A two-helix minibinder against an antirepressor protein

The target is an antirepressor protein, or possibly one domain of it: MAPDQQQVLLIEGYNALAAKVKRLEEEYPIMPRQNQQLNRFRLFRIIDVLGGKDSNAYKNKHVRAKVQRAFAKDYKEFFEVDIYANTPRGSYKKALGFISDWLPSFEVGAEIRELNKKEI

The starting binder has 67 residues: SSRLGPLGLKELRERRIRRFKAALAVLRSFDALEPEVTRNAKSPQEATEQLLPPLKAANEEVDRIMQ

The two are predicted to dock like this:
């Protein structure tokens, strides 16, 4: 094998090895700092879905807990995790999008709207 | 798409952690080998020739880990 062909094999072989390790790393849990950020965004999203901290739906302990449980179920099923901290490292941006776009079921949404109509 | 229960999700997580750590150790072993081979080689070409077999073995080991 020619020397320049051996050099290419070495470079390509190393890049392949590093890429495999990186692919496995993408399934490793997110960093604690990333989890803290997701936790903050999750809190803000749940508050926003309920209509804000001053809304009747947010002040209703039962409805707030129902929304929190619904989010947790949908998130954990989507990412195939038993706890938020185990969100795959490679899915961090996807997790941000999921949180940003999440909505409750139509039934729970209707319950929120009815509670918030009574404001004023 | 996943139908895993809590025990299945725990096993999946442990497998993922174990596979990454094992593969990272393989990569780190090659990274530690490379400067020793390069320092002791008579030429850059000899270093390359000496590094190809252990690099192939490292890739095969990570392939086995990923199976």
């Amino acid at each position: 094998m020619a020397p320049d062909q051996q050099q290419v094999l070495l470079i390509e072989g190393y890049n392949a090895l590093a890429a495999k390790v990186k692919r496995l790393e993408e399934e490793y849990p997110i960093m604690p700092r990333q989890n803290q950020q997701l936790n903050r965004f999750r809190l803000f999203r749940i508050i926003d879905v309920l209509g804000g901290k001053d809304s009747n739906a947010y002040k209703n302990k039962h409805v707030r807990a129902k929304v929190q449980r619904a989010f947790a179920k949908d998130y954990k099923e989507f990412f195939e995790v038993d706890i938020y901290a185990n969100t795959p490292r490679g899915s961090y941006k996807k997790a941000l999008g999921f949180i940003s776009d999440w909505l409750p079921s139509f039934e729970v949404g209707a319950e929120i709207r009815e509670l918030n109509k009574k404001e004023i | 798409s996943s139908r895993l229960g809590p025990l299945g999700l725990k096993e999946l997580r442990e497998r993922r952690i174990r596979r990454f750590k094992a593969a990272l150790a393989v990569l780190r072993s090659f990274d530690a080998l490379e400067p020793e081979v390069t320092r002791n080689a008579k030429s850059p070409q000899e270093a390359t020739e000496q590094l190809l077999p252990p690099l192939k073995a490292a890739n095969e080991e990570v392939d086995r880990i990923m199976q």

The site has two parts. One is a helical stretch of the target running from P3 to E27, which presents L10, G13, Y14, L17, K20, V21 and L24. The other is made of loops, including Y28, P29 and an acidic segment with E80, V81, D82, I83 and N86. The binder's first helix reaches from these loops to the target's Y14, while its second lies along the helical stretch. Every structure and binding outcome here is computed, and nothing has been measured. Mutations are always in the binder, and each round is made on and compared with the current lead, initially the starting design.

The run opens with R13E, in the first helix, where the arginine touches only the target's N86. The variant is predicted to be an improved binder and becomes the current lead. The glutamate lies against the target's V81, D82 and N86, hydrogen bonding to N86 and to the backbone of D82 and I83. The binder's L12 also reaches the target's E80, with which R16 forms a salt bridge and a backbone hydrogen bond. A carboxylate is well suited to accepting bonds from backbone amides, which probably outweighs the like charge of D82 nearby.

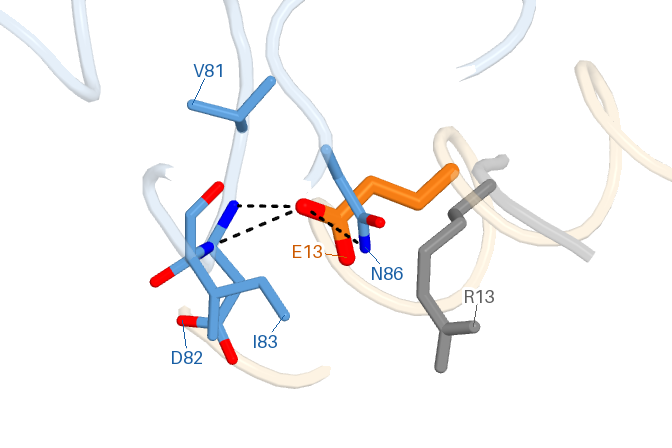
R13E beside the target's V81, D82, I83 and N86, with the old side chain gray, the new one orange and target residues blue. Each close-up shows one of several predicted models, with close polar atoms joined by dashes; some don't hold up in repeat predictions, and the text doesn't count them.

Next, F20L replaces a first-helix ring that rests on the target's V21, L24, E25 and Y28. This pushes predicted binding sharply downward. Leucine no longer reaches V21, and the binder's L9 and E13 lose part of their hold on the acidic loop. The ring seems to fill a space that leucine cannot.

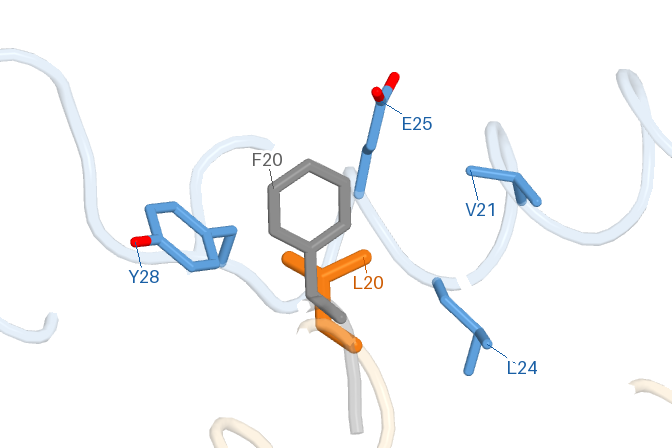
F20L with the target's V21, L24, E25 and Y28.

F30T changes a phenylalanine farther along that helix, against the target's Y14. The computed verdict is roughly neutral, and the lead stays. Threonine touches the target's Y14 and L17, while the binder's L27 and D31 lose Y14. Apparently this end of the interface tolerates some rearrangement.

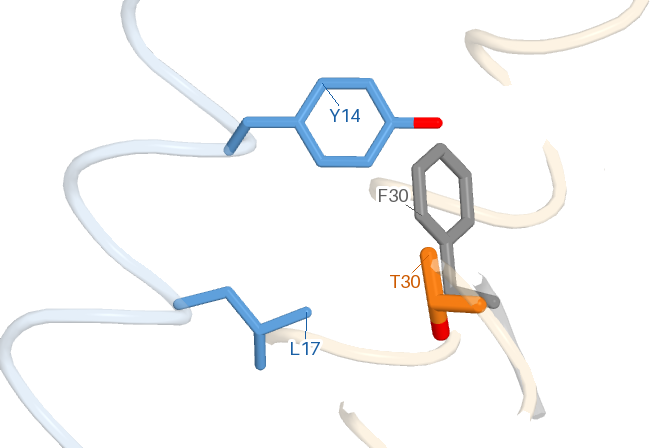
F30T with the target's Y14 and L17.

The following round combines L9V, E13S and L55Y. The binder's L9 lies on the target's E80, V81 and D82, E13 bonds to that same loop, and L55, in the second helix, covers the target's L10, G13 and Y14. This sequence is predicted to bind more loosely. Valine loses E80, serine bonds to D82 but gives up the backbone bonds, and tyrosine keeps only L10. The binder's L12 and R16 also let go of E80. Any of the three mutations could be responsible.

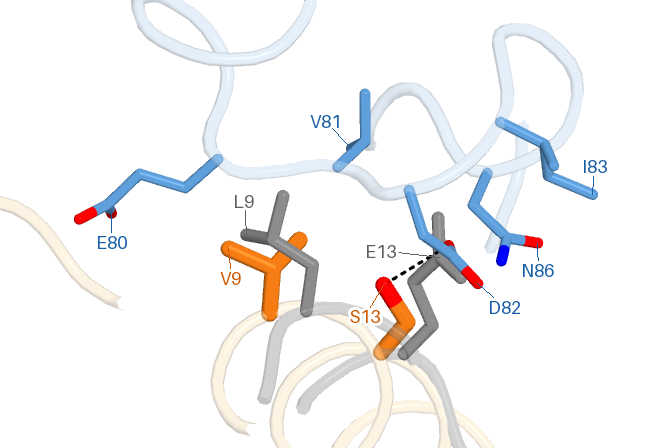
E13S and L9V with the target's E80, V81, D82, I83 and N86.

L9I, R19Q and Q45D then change that same leucine, an arginine against the target's L24, and a second-helix glutamine against the target's P3. The model gives essentially no change in affinity, and they are not kept. Isoleucine holds V81 and D82 without E80, and the other two keep their partners, so these positions look fairly permissive.

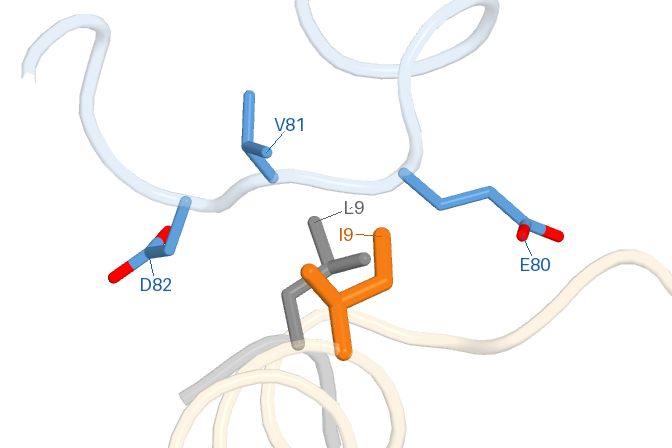
L9I with the target's E80, V81 and D82.

S1R, A23V and L52S come together. The binder's S1 grazes the target's E80, A23 grazes its V21 and L24, and L52 sits on its Q6, L9 and L10. The variant is modelled as a badly compromised binder. R1 finds no lasting partner and V23 presses on the target's V21 and L24, while the binder's F20 and L24 lose V21 and R16 loses its salt bridge. S52 only brushes L10. Both the lost leucine surface and crowding by valine are plausible causes.

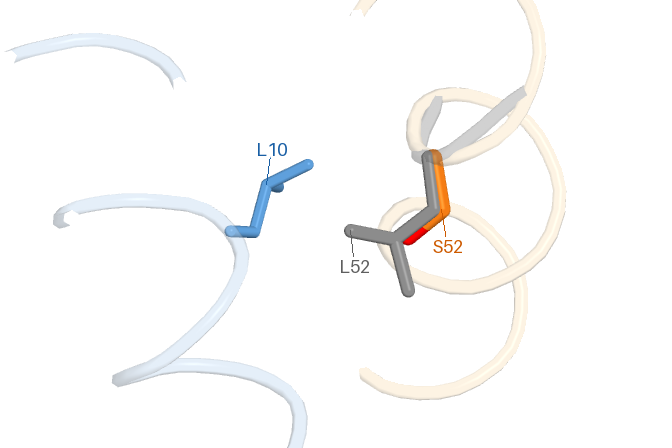
L52S near the target's L10, with the old binder laid onto the new pose.

Then come S29A, D31N and L51R. The binder's S29 has no regular partner, D31 touches and hydrogen bonds to the target's Y14, and L51 leans on the target's L10. Together they move predicted binding upward, and all three enter the current lead. A29 stays off the target, N31 keeps the hydrogen bond, and R51 still meets L10. The binder's K21 gains the target's Y28, while its L24 loses V21. These shifts hardly explain the gain. Alanine favors helices and the other two mutations make the binder more positive, but none can be credited alone.

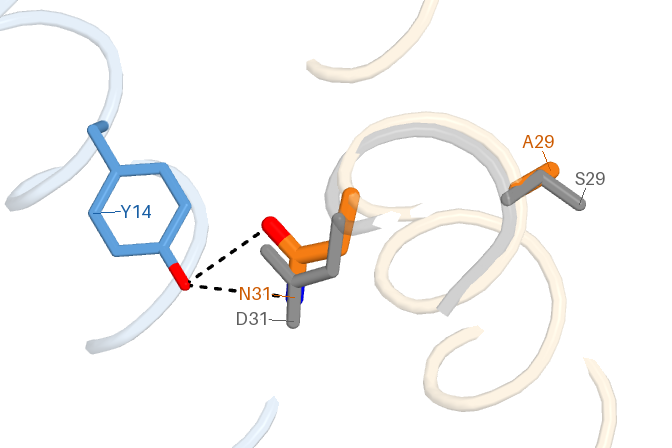
D31N and S29A with the target's Y14.

E13K, L27F and L55F alter the loop-binding glutamate, a leucine against the target's Y14, L17 and V21, and the leucine now spanning its L10, G13, Y14 and L17. The prediction is strongly destabilizing for binding. Lysine touches only N86, and the binder's L12 and R16 lose E80. F27 adds the target's A18, but F55 loses Y14 and L17. The missing carboxylate and a poorly seated ring at 55 may both contribute.

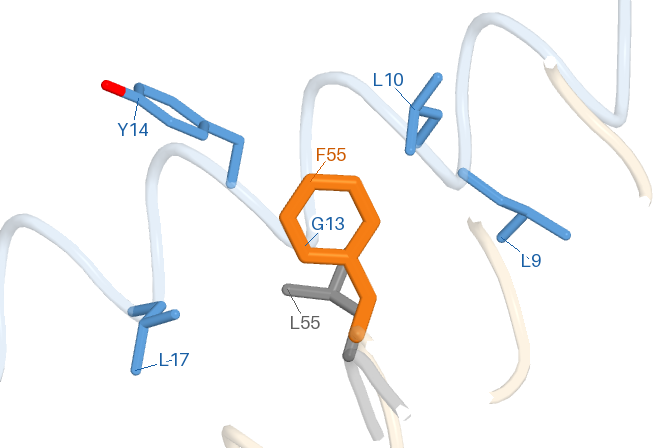
L55F with the target's L9, L10, G13, Y14 and L17.

K10E reverses the charge of a first-helix lysine that only skims the target's D82. This sequence is expected to bind far more loosely. The glutamate has no consistent contact, the whole pose shifts, and the binder's L9 leaves the target's E80, V81 and D82. Repulsion from the acidic loop is the likely reason, since this carboxylate, unlike E13, finds no compensating hydrogen bonds.

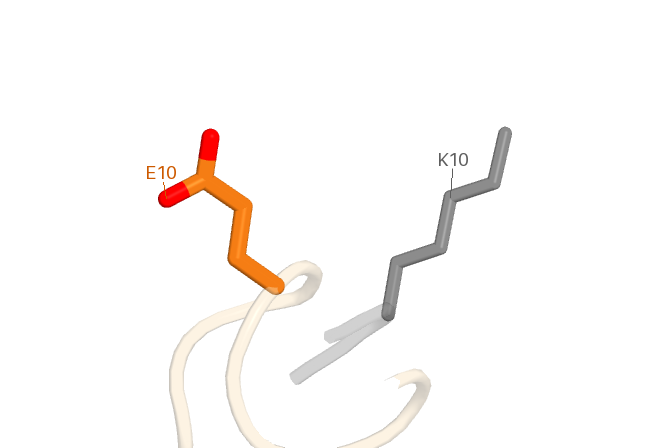
K10E, with the old binder laid onto the new pose and no target residue close enough to draw.

L55A trims the leucine covering the target's L10, G13, Y14 and L17. The result is a large loss in predicted affinity, and the binder cannot be placed with confidence. Because G13 has no side chain, it leaves a hollow in the target helix, which leucine presumably fills and alanine leaves empty.

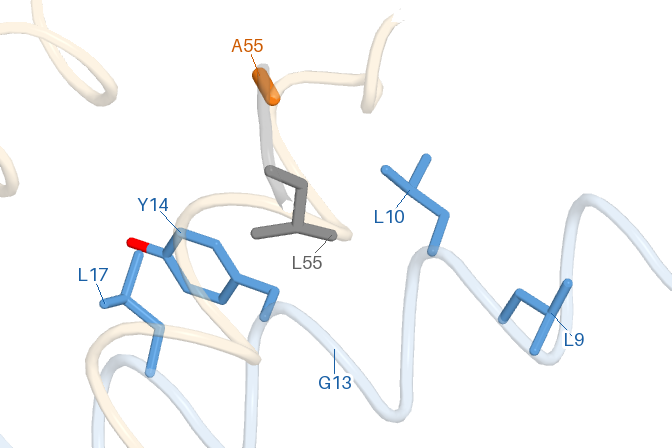
L55A with the target's L9, L10, G13, Y14 and L17, the variant laid onto the earlier design's pose.

L12E, Q45I and L55I change the binder residues that meet, respectively, the target's E80, its P3 and the hollow at G13. The variant is predicted to be a much poorer binder. Both isoleucines keep their predecessors' partners, but E12 comes off the target, and the binder's L9 and E13 lose some loop contacts. Another acid facing E80 is the natural suspect, though the isoleucines are not cleared.

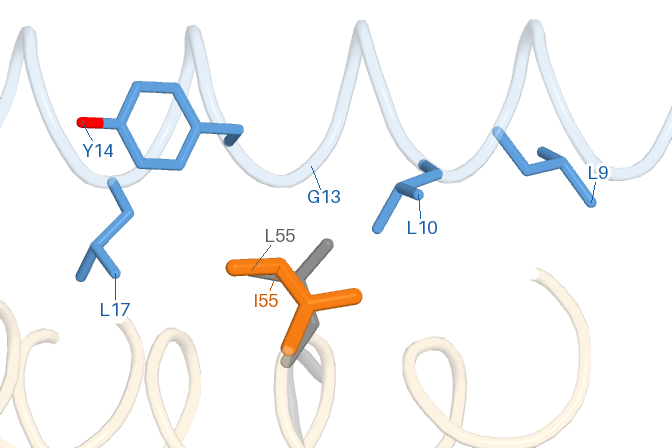
L55I with the target's L9, L10, G13, Y14 and L17.

L12G, on its own, removes the side chain lying against the target's E80. It drives computed binding steeply downward. Glycine makes no steady contact, the binder's R16 loses its salt bridge, and its L27 loses the target's Y14. Leucine may hold E80 in place for R16, and glycine probably loosens the helix as well.

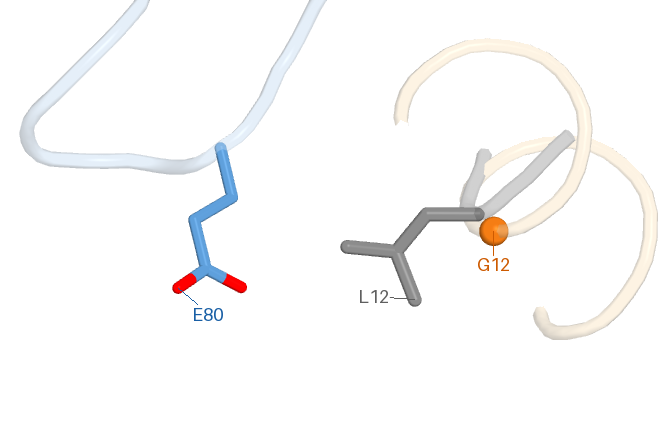
L12G with the target's E80.

E13H replaces the glutamate bonded to the target's D82, I83 and N86. The modelled effect is destabilizing for binding. Histidine touches the target's P29 and N86 without those hydrogen bonds, and the binder's L12 and R16 again lose E80. This single mutation supports the idea that E13 secures the loop for its neighbors.

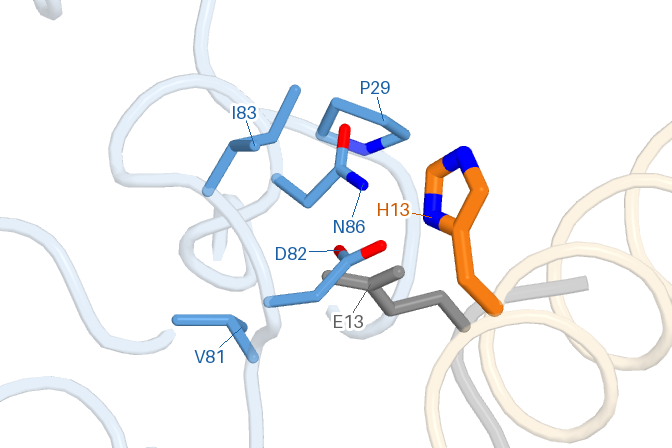
E13H with the target's P29, V81, D82, I83 and N86.

R51I exchanges the second-helix arginine that leans on the target's L10. The sequence is predicted to bind less tightly. Isoleucine still touches L10, and the binder's F30 even gains the target's L17, so contacts do not account for the drop. Arginine's charge or its greater preference for helices may matter.

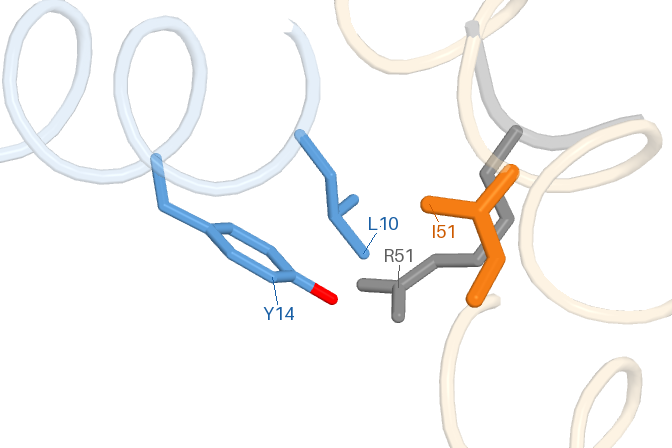
R51I with the target's L10 and Y14.

L12H, R16Q and V62W are made together. The binder's L12 touches the target's E80; R16 meets E27, bonds to the backbone of F79 and E80, and pairs with E80's charge; and V62, in the second helix, sits against the target's L17 and K20. Predicted affinity falls heavily, with no reliable pose to inspect. Glutamine cannot form the salt bridge and tryptophan may be too large, but the three effects cannot be separated.

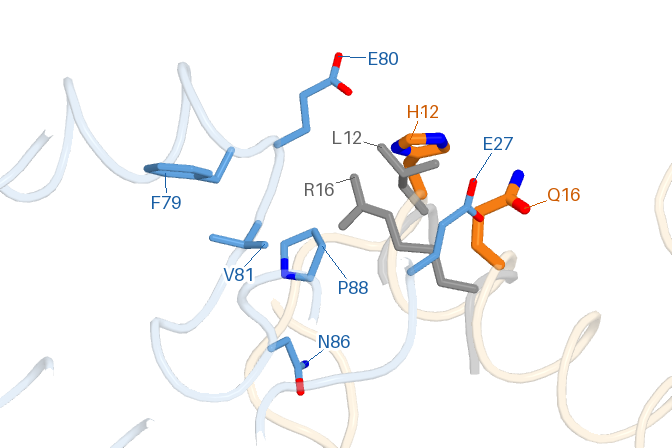
R16Q and L12H with the target's E27, F79, E80, V81, N86 and P88, the variant laid onto the earlier design's pose.

K10R returns to the lysine at the edge of the target's D82. The variant is computed to be about equivalent to the current lead and is not adopted. Arginine lies against D82 and forms a salt bridge, yet an exposed ion pair often earns little in water. Taken with K10E, this suggests that the sign of the charge matters more than direct contact.

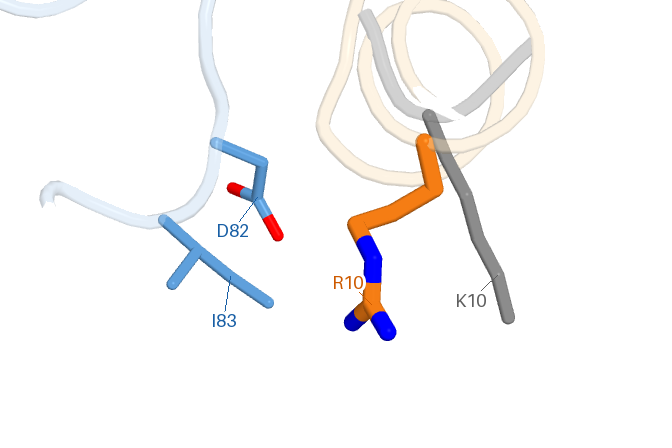
K10R with the target's D82 and I83.

L7P, E13R and F20Y change a binder loop residue with no regular contact, the loop-binding glutamate, and the ring on the target's V21, L24, E25 and Y28. They push predicted binding downward. Proline stays clear of the target and tyrosine keeps the ring's partners, whereas arginine touches only N86 and the binder's L12 and R16 lose E80. Since this undoes R13E, the reversal is probably enough to explain the loss.

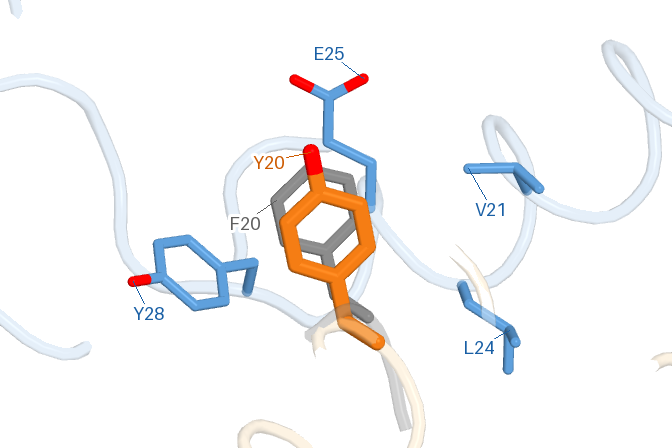
F20Y with the target's V21, L24, E25 and Y28.

L12N puts a short amide in place of the leucine against the target's E80. The computed verdict is destabilizing, though less so than for glycine. Asparagine hardly reaches E80. As with the other replacements here, it offers less nonpolar surface and is less at home in a helix than leucine.

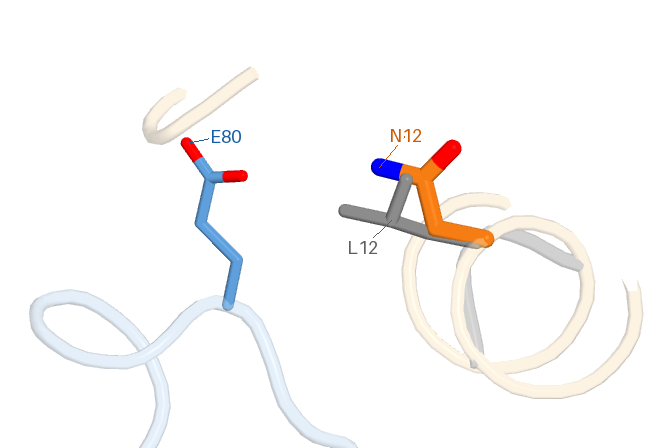
L12N with the target's E80.

V62Y enlarges the valine set against the target's L17 and K20. This sequence is predicted to bind much more loosely, and the model settles on no dependable pose. The space probably cannot take an aromatic ring, which also fits the round containing V62W.

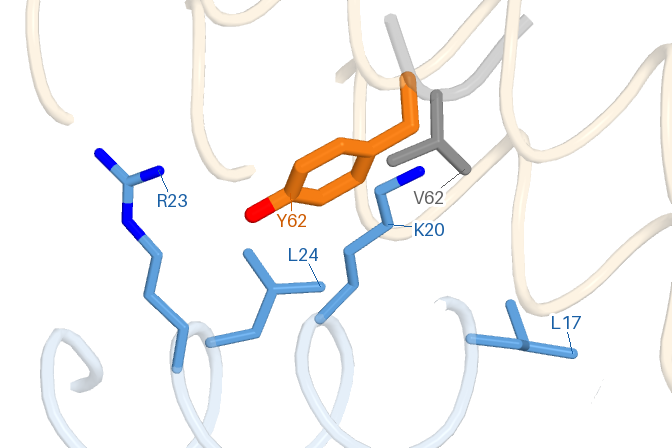
V62Y with the target's L17, K20, R23 and L24.

The best design carries R13E, S29A, D31N and L51R. It is predicted to bind far better than the start, with a confidently modelled interface.

Its sequence is: SSRLGPLGLKELEERRIRRFKAALAVLRAFNALEPEVTRNAKSPQEATEQRLPPLKAANEEVDRIMQ

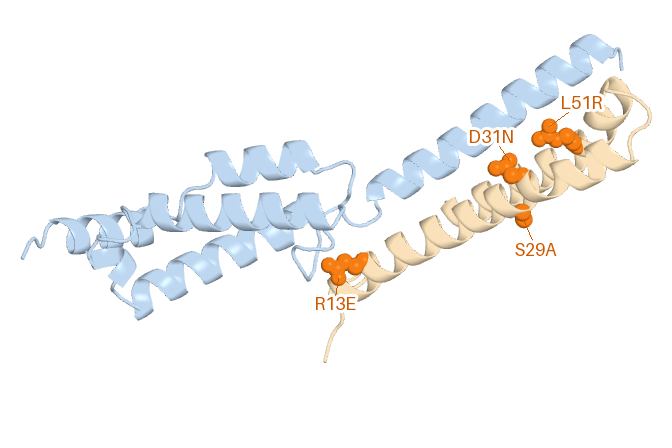
The final complex, target pale blue and binder pale orange, with side chains that differ from the start as orange spheres.

At the target's acidic loop, the predictions favor glutamate at binder position 13 to bond with the backbone and N86, leucine at 12 against E80, and a positive residue at 10. R16 completes this network, though it was never changed alone. Charge needs careful placement: an acid helps at 13, where it has hydrogen-bond partners, but should be avoided at 10 and probably at 12.

Along the target's helical stretch, they favor closely fitted side chains: phenylalanine at binder position 20 between V21 and Y28, leucine at 55 over G13, and a compact valine at 62. Shrinking 20 or 55, or putting a ring at 62, is heavily penalized in the models, and every variant with a replacement at 55 fared worse. Arginine is preferred to isoleucine at 51. Keeping the binder's L27 and L52 is prudent on less direct evidence, while N59 and D63, which engage the target's K20, remain untested. Binder positions 9, 19, 30 and 45 appear to leave the most room for variation.